Side-chain swaps in a nanobody against an autophagy-related protein

The target was an autophagy-related protein from Opisthokonta, possibly a single domain of it: MNPVTHFKVICEKADRTDIPTIDKKKYLVPSDLTVGQFVYVIRKRIKLAPEKAIFIFVDEILPPTAALMSAIYEEHKDEDNFLYVSYSGENTFGQKGWVELPSDA

The starting nanobody, numbered sequentially rather than by an antibody scheme, was: EVQLVESGGGVVQPGGSLRLSCAASGFTFEDYSMSWVRQAPGKGPEWVSSILVDFNAMLYADSVKGRFTISRDNSKNTLYLQMNSLRPEDTALYYCAKENEDTGDFEYSSQGTLVTVSS

The two are predicted to dock like this:
């Protein structure tokens, strides 16, 4: 069996956040990349100041930074074979009456 | 017009080495991920290796890992595949492929370069 070596990701800014809008949304991501490594690249691409926070969401869930993007992809990919990812300057995503505490990366 | 021209193939004994080149034109080479794909006689296309622009990643099929090295020289618009410790099963027509920015898939449109590994 030939495992997937890389996969397709669309990364877009979540609504109502004041961090910069990304200029490239479609990415070819290697299977061994962690969430944290992906976030690092997104930070650099949007030129986010080092003191500003950024959070990555998949299906409104904040994945652990140590998780593999490939595991997230296999679990959450869309029918079109893209993994859809949102980034935000806030660690909450559309949940009513509930605040997700910042987790250690 | 996008053009990819492969070269460097030939006949080599098992255990030998070859270096393939792919000369690219008609696009801004440094902006795109590139791949090598091969097709052995009677078989479908098989992905060999990719160099991804967004994450500085060089990826290899398990069958070639440790033996092949992908590289690029953006100043020469050229993609390379260094093939060491060649085996008879590496015999194939080798193509370079360019990332399609709309689909994220790799496309090849050249005639390839033939590598034959034989005693």
């Amino acid at each position: 069996m030939n495992p997937v070596t890389h996969f397709k990701v669309i990364c877009e800014k979540a609504d109502r956040t004041d961090i910069p809008t990304i200029d490239k949304k479609k990415y070819l991501v290697p299977s061994d990349l962690t969430v944290g490594q992906f976030v690092y690249v997104i930070r650099k691409r949007i030129k986010l100041a080092p003191e500003k926070a950024i959070f990555i969401f998949v299906d409104e869930i904040l994945p652990p930074t140590a998780a593999l993007m490939s595991a997230i992809y296999e679990e959450h990919k869309d029918e079109d074979n893209f993994l859809y990812v949102s980034y935000s300057g806030e660690n909450t995503f559309g949940q009513k009456g509930w605040v997700e505490l910042p987790s250690d990366a | 017009e996008v053009q990819l021209v492969e070269s460097g193939g030939g006949v080599v004994q098992p255990g030998g080495s070859l270096r393939l080149s792919c000369a690219a034109s008609g696009f801004t080479f440094e902006d795109y991920s590139m791949s090598w794909v091969r097709q052995a006689p009677g078989k479908g296309p098989e992905w060999v290796s990719s160099i991804l622009v967004d994450f500085n990643a060089m990826l290899y099929a398990d069958s070639v890992k440790g033996r092949f090295t992908i590289s690029r020289d953006n100043s020469k618009n050229t993609l390379y595949l260094q093939m060491n410790s060649l085996r008879p099963e590496d015999t194939a027509l080798y193509y370079c492929a360019k990332e399609n920015e709309d689909t994220g898939d790799f496309e090849y449109s050249s005639q390839g370069t033939l590598v034959t590994v034989s005693s």

All structures and effects on binding described here were computed by a prediction model, and none was measured at the bench.

The first design combined S33→K in the binder's CDR1 with D102→N and G104→Q in CDR3, and was predicted to impair binding. In the starting nanobody, D102 made a backbone hydrogen bond to target K26, while S33 and G104 just grazed target L28. The variant could not be placed reliably on the target, so its contacts offered no explanation. The starting sequence remained the parent, the best design so far.

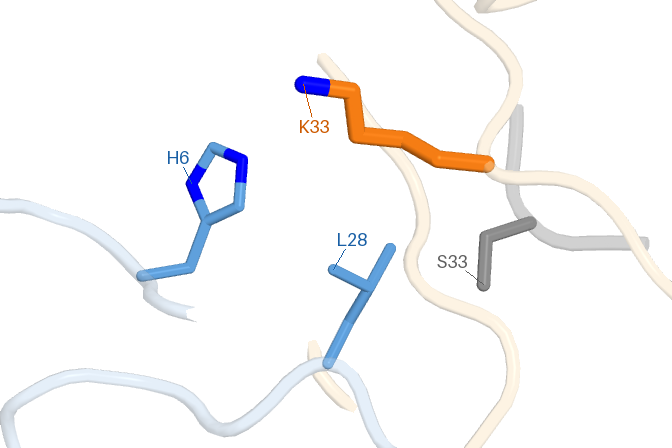
S33→K near target H6 and L28, with the old side chain gray, the new one orange and target residues blue. Here and below, any dashes link polar atoms that lie close in one sampled model; the text counts only contacts that most of the models share.

Next came E101→W and D102→E, which together were predicted to improve binding. Binder E101 had only brushed target K26, whereas the tryptophan lay against target K24, plausibly because a broad ring suits the hydrocarbon stem of a lysine. Position 102 kept its backbone hydrogen bond to target K26. Neither swap was tested alone, and both passed into the new parent.

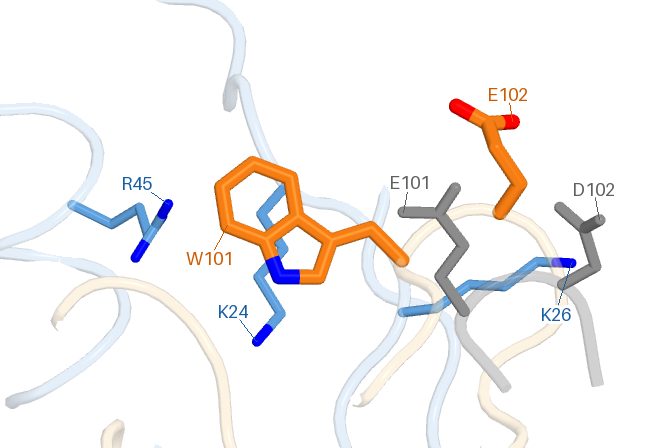
E101→W and D102→E with target K24, K26 and R45.

Making F55→K, L59→Q and D105→W in that parent was predicted to impair binding severely. Binder F55, in CDR2, had nestled among target Y27, V29, P30, L33, F38 and V41, a hydrophobic patch poorly suited to a charged lysine. Binder L59 had rested on target H6 and P30, and D105 had formed a salt bridge with target K8. No dependable complex emerged, and any of the swaps could have been responsible.

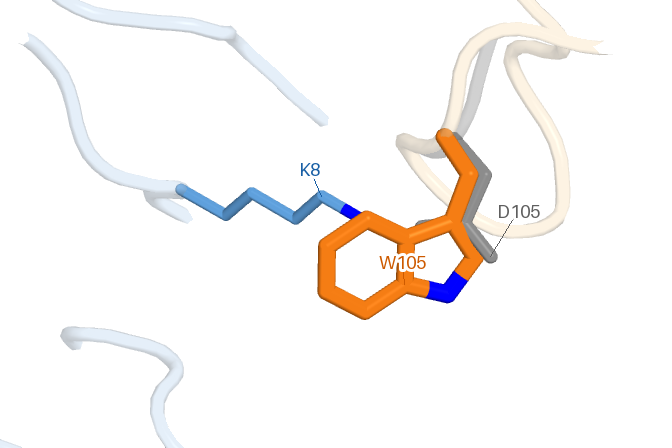
D105→W beside target K8, with the variant laid onto the parent's pose.

With E102→Q and T103→D, predicted binding was essentially unchanged. The binder's E102 had made the backbone hydrogen bond to target K26, and T103 had lightly touched target K8, K26 and F82. Neither replacement held a steady contact, which suggested that those interactions contributed little in this parent. The swaps were not kept.

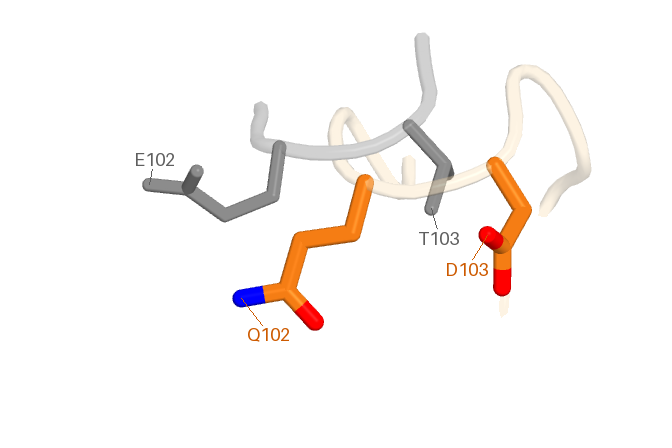
E102→Q and T103→D, with the parent laid onto the new pose.

The combination of W101→E, E102→D and G104→L was predicted to improve binding greatly. The first two swaps restored the starting residues, so G104→L alone separated this design from the start and could take the credit. In the parent, G104 had offered a backbone hydrogen bond to target K8. Leucine now fitted against target strand residues K8, K26, Y27 and L28 and loop residue F82, probably covering nonpolar surface that glycine had left open. Binder T103 supplied a backbone bond to K8 instead, while position 101 gave up its packing against target K24. This design became the parent.

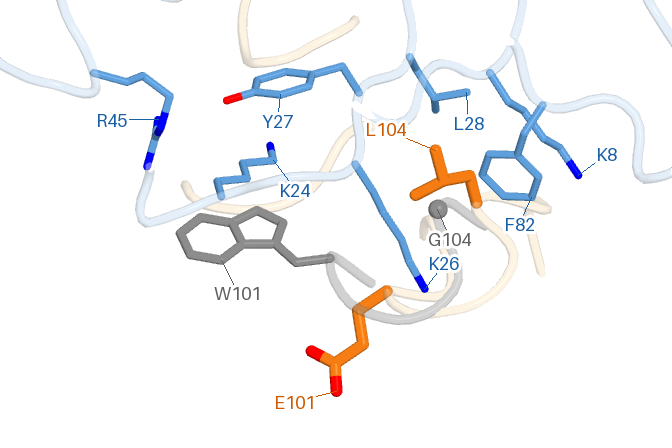
G104→L and W101→E with target K8, K24, K26, Y27, L28, R45 and F82.

A design carrying F55→L, L104→V and D105→Y was predicted to impair binding sharply. The first two swaps kept hydrophobic character but shrank the side chains facing the target's F38 and V41 patch and its K8 and F82 site. The third removed the charge that had paired with target K8. Poorer filling and a lost salt bridge were both plausible causes, but the new arrangement was too uncertain to tell.

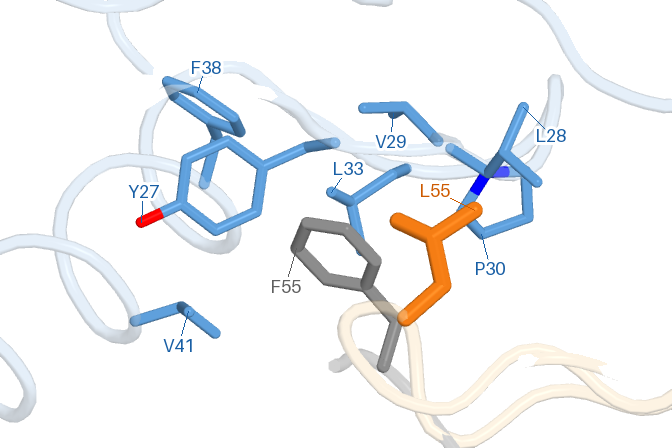
F55→L laid onto the parent's pose, among target Y27, L28, V29, P30, L33, F38 and V41.

Swapping S50→D, L52→F and L104→I was predicted to impair binding. Binder D50 gained a hydrogen bond to target T5, and F52 added target H6 and V29 to the leucine's contacts with L28 and P30. I104 kept target K8 and F82 and made a backbone bond to H6, but lost K26, Y27 and L28. The binder's framework residues P45 and W47 also reached target N2, while F55 lost target L28. The binder appeared to have shifted, with the new contacts failing to make up for the old.

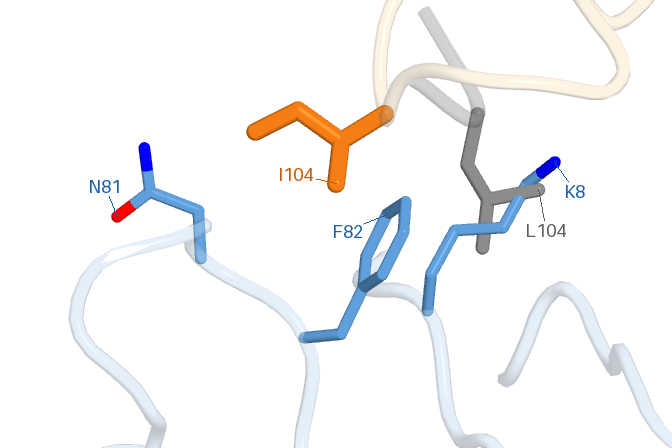
L104→I with target K8, N81 and F82, the parent laid onto the new pose.

The pair D31→E and F55→N was predicted to impair binding heavily. Binder D31 had only skimmed target K24, and glutamate preserved its charge, whereas asparagine put a small polar amide where F55 had spanned the hydrophobic patch between target strand and helix. That made F55→N the likelier cause, although it was not isolated and the variant found no convincing position on the target.

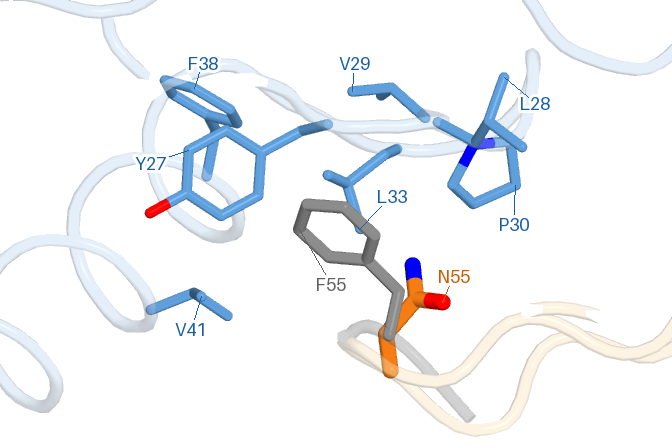
F55→N laid onto the parent's pose, facing target residues including Y27, P30, L33, F38 and V41.

Introducing S33→A and L104→N was predicted to impair binding. Binder position 33 stayed in marginal contact with target L28. Asparagine at 104 still lay against target K8 and F82, and it hydrogen bonded to target Y73 and the backbones of K8 and N81, but it left K26, Y27 and L28. Binder E99 replaced D105 as the salt bridge partner of target K8, and D102 lost its bond to target K26. The new polar contacts seemed a poor trade for the leucine's fit.

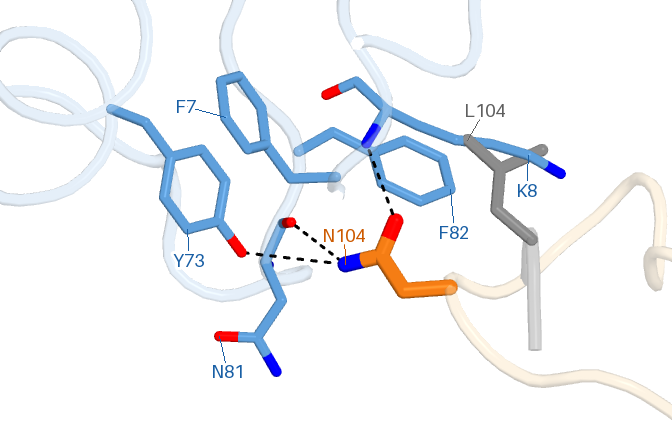
L104→N with target F7, K8, Y73, N81 and F82, the parent laid onto the new pose.

T103→S together with L104→T was predicted to impair binding greatly. Serine preserved the backbone hydrogen bond to target K8, but threonine at 104 retained only target F82 from the leucine's site. The links from binder D102 to target K26 and from binder D105 to target K8 disappeared, although binder N100 gained a backbone bond to K8. A short, partly polar side chain may have been unable to keep CDR3 seated as before.

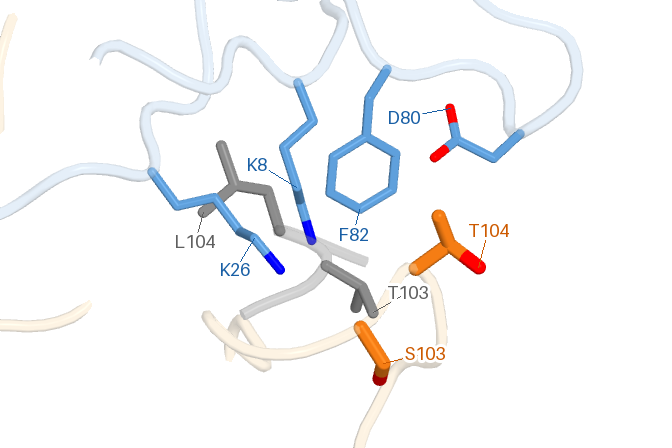
L104→T and T103→S with target K8, K26, D80 and F82, the parent laid onto the new pose.

The next design, L59→G with D102→K, was predicted to impair binding. Binder L59 had leaned on target T5 and H6, and glycine made no lasting contact in its place. Lysine at 102 kept the backbone hydrogen bond to target K26 but brought a positive charge near that lysine. Lost packing, charge repulsion or both could have accounted for the result.

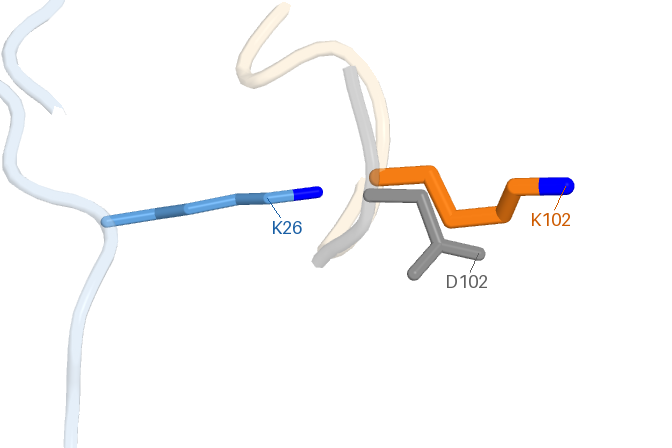
D102→K beside target K26.

Combining V53→L, D54→G and D102→A was predicted to impair binding severely. In the parent, D54 formed salt bridges with target K24 and R45 and sat against Y27, while V53 hardly reached K24 and D102 bonded to K26 through the backbone. Removing two acids facing a basic surface probably cost electrostatic attraction, though without a trustworthy complex the blame could not be divided.

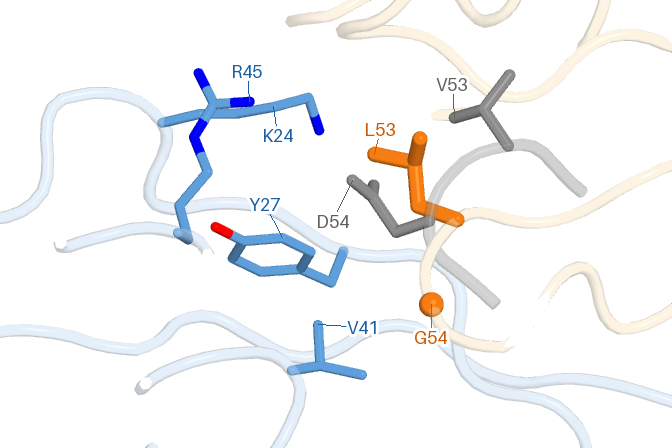
D54→G and V53→L with target K24, Y27, V41 and R45.

The swaps L52→I and L104→I were predicted to impair binding strongly. Binder I52 touched the same target residues as before, L28 and P30. I104 again held target K8 and F82 while losing K26, Y27 and L28. Binder D105 also lost its salt bridge, and E99 its contact with target L28. Isoleucine branches closer to the backbone than leucine, so the result suggested that shape mattered even when size and hydrophobicity were preserved.

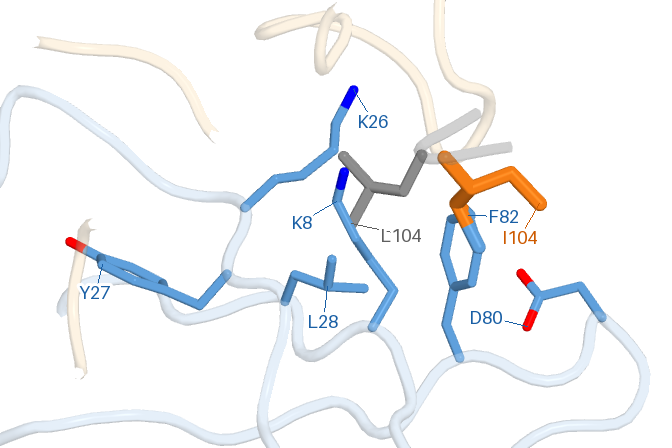
L104→I with target K8, K26, Y27, L28, D80 and F82.

A design with S33→A, V53→E and D102→E was predicted to impair binding. Binder E53 gained a salt bridge with target K24, E102 added one with target K26 while keeping its backbone bond, and A33 grazed target L28 as serine had. These contacts looked favorable and did not explain the outcome.

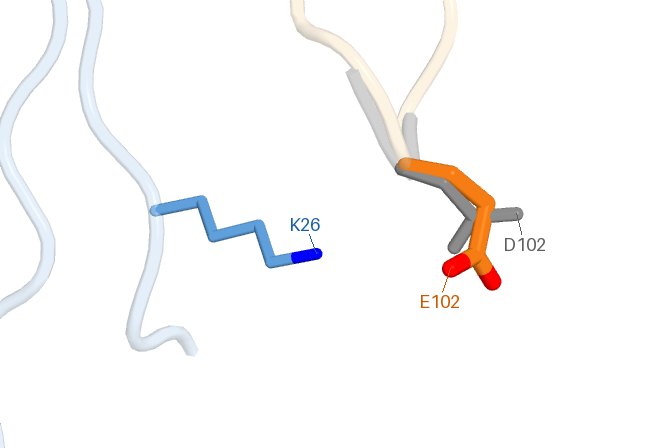
D102→E beside target K26.

Pairing L52→T with D105→Q was predicted to impair binding drastically. Binder L52 had covered target L28 and P30, for which threonine offered less nonpolar surface, and neutral glutamine could not reproduce the salt bridge from D105 to target K8. Either loss could have mattered, and the variant had no well-defined placement to distinguish them.

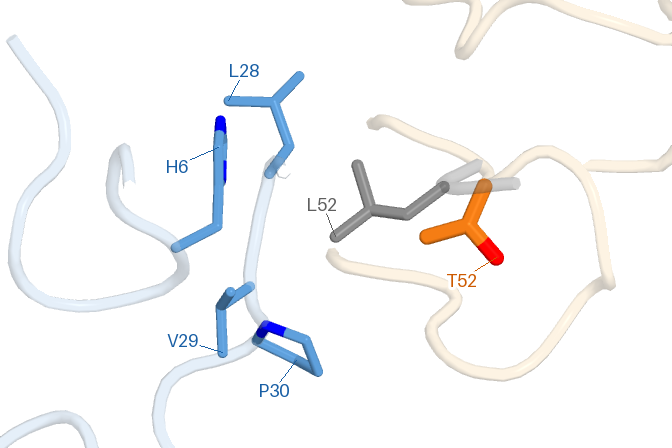
L52→T laid onto the parent's pose, near target H6, L28, V29 and P30.

L104→M with D105→Y was predicted to impair binding greatly. Methionine put a more flexible, unbranched chain where leucine had fitted between target K8, K26, Y27, L28 and F82, and tyrosine removed the acid next to K8. The complex could not be modelled with confidence, and methionine could not be judged apart from the lost charge.

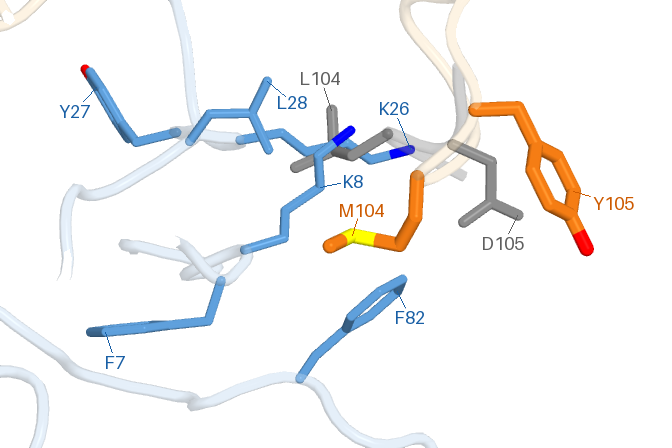
L104→M and D105→Y with target F7, K8, K26, Y27, L28 and F82.

The best design overall was the fifth, which differed from the start only by G104→L. It was predicted to bind far better than the starting nanobody, with moderate confidence in the modelled interface. Its sequence was: EVQLVESGGGVVQPGGSLRLSCAASGFTFEDYSMSWVRQAPGKGPEWVSSILVDFNAMLYADSVKGRFTISRDNSKNTLYLQMNSLRPEDTALYYCAKENEDTLDFEYSSQGTLVTVSS

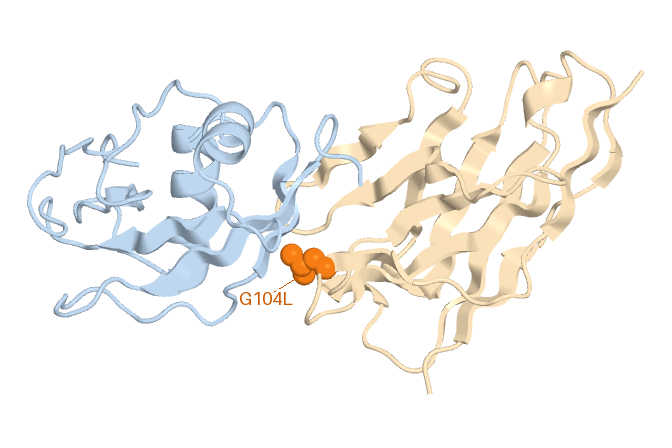
The whole final complex, with the target pale blue, the binder pale orange and the G104→L side chain as orange spheres.

Taken together, the predictions favored hydrophobic side chains around the target strand carrying Y27 and L28. The clearest evidence was for leucine at binder position 104, reaching from that strand to target K8 and F82. Phenylalanine at 55 covered the patch extending to target L33, F38 and V41, supported by leucine at 52 on target L28 and P30 and leucine at 59 on target T5 and H6. Around this core, the predictions favored acids facing the target's basic residues, with binder D54 against K24 and R45 and binder D105 against K8. The case for these other positions rested on combined swaps and was less direct. Binder positions 102 and 103 contributed backbone hydrogen bonds that survived several side-chain changes.

The changes to avoid, going by these predictions, were replacing the ring at binder position 55, removing the acid at 54 or 105, and exchanging L104 for a polar or beta-branched residue. Extra hydrogen bonds and salt bridges were no guarantee of better predicted binding, particularly when they came at the expense of the existing hydrophobic fit.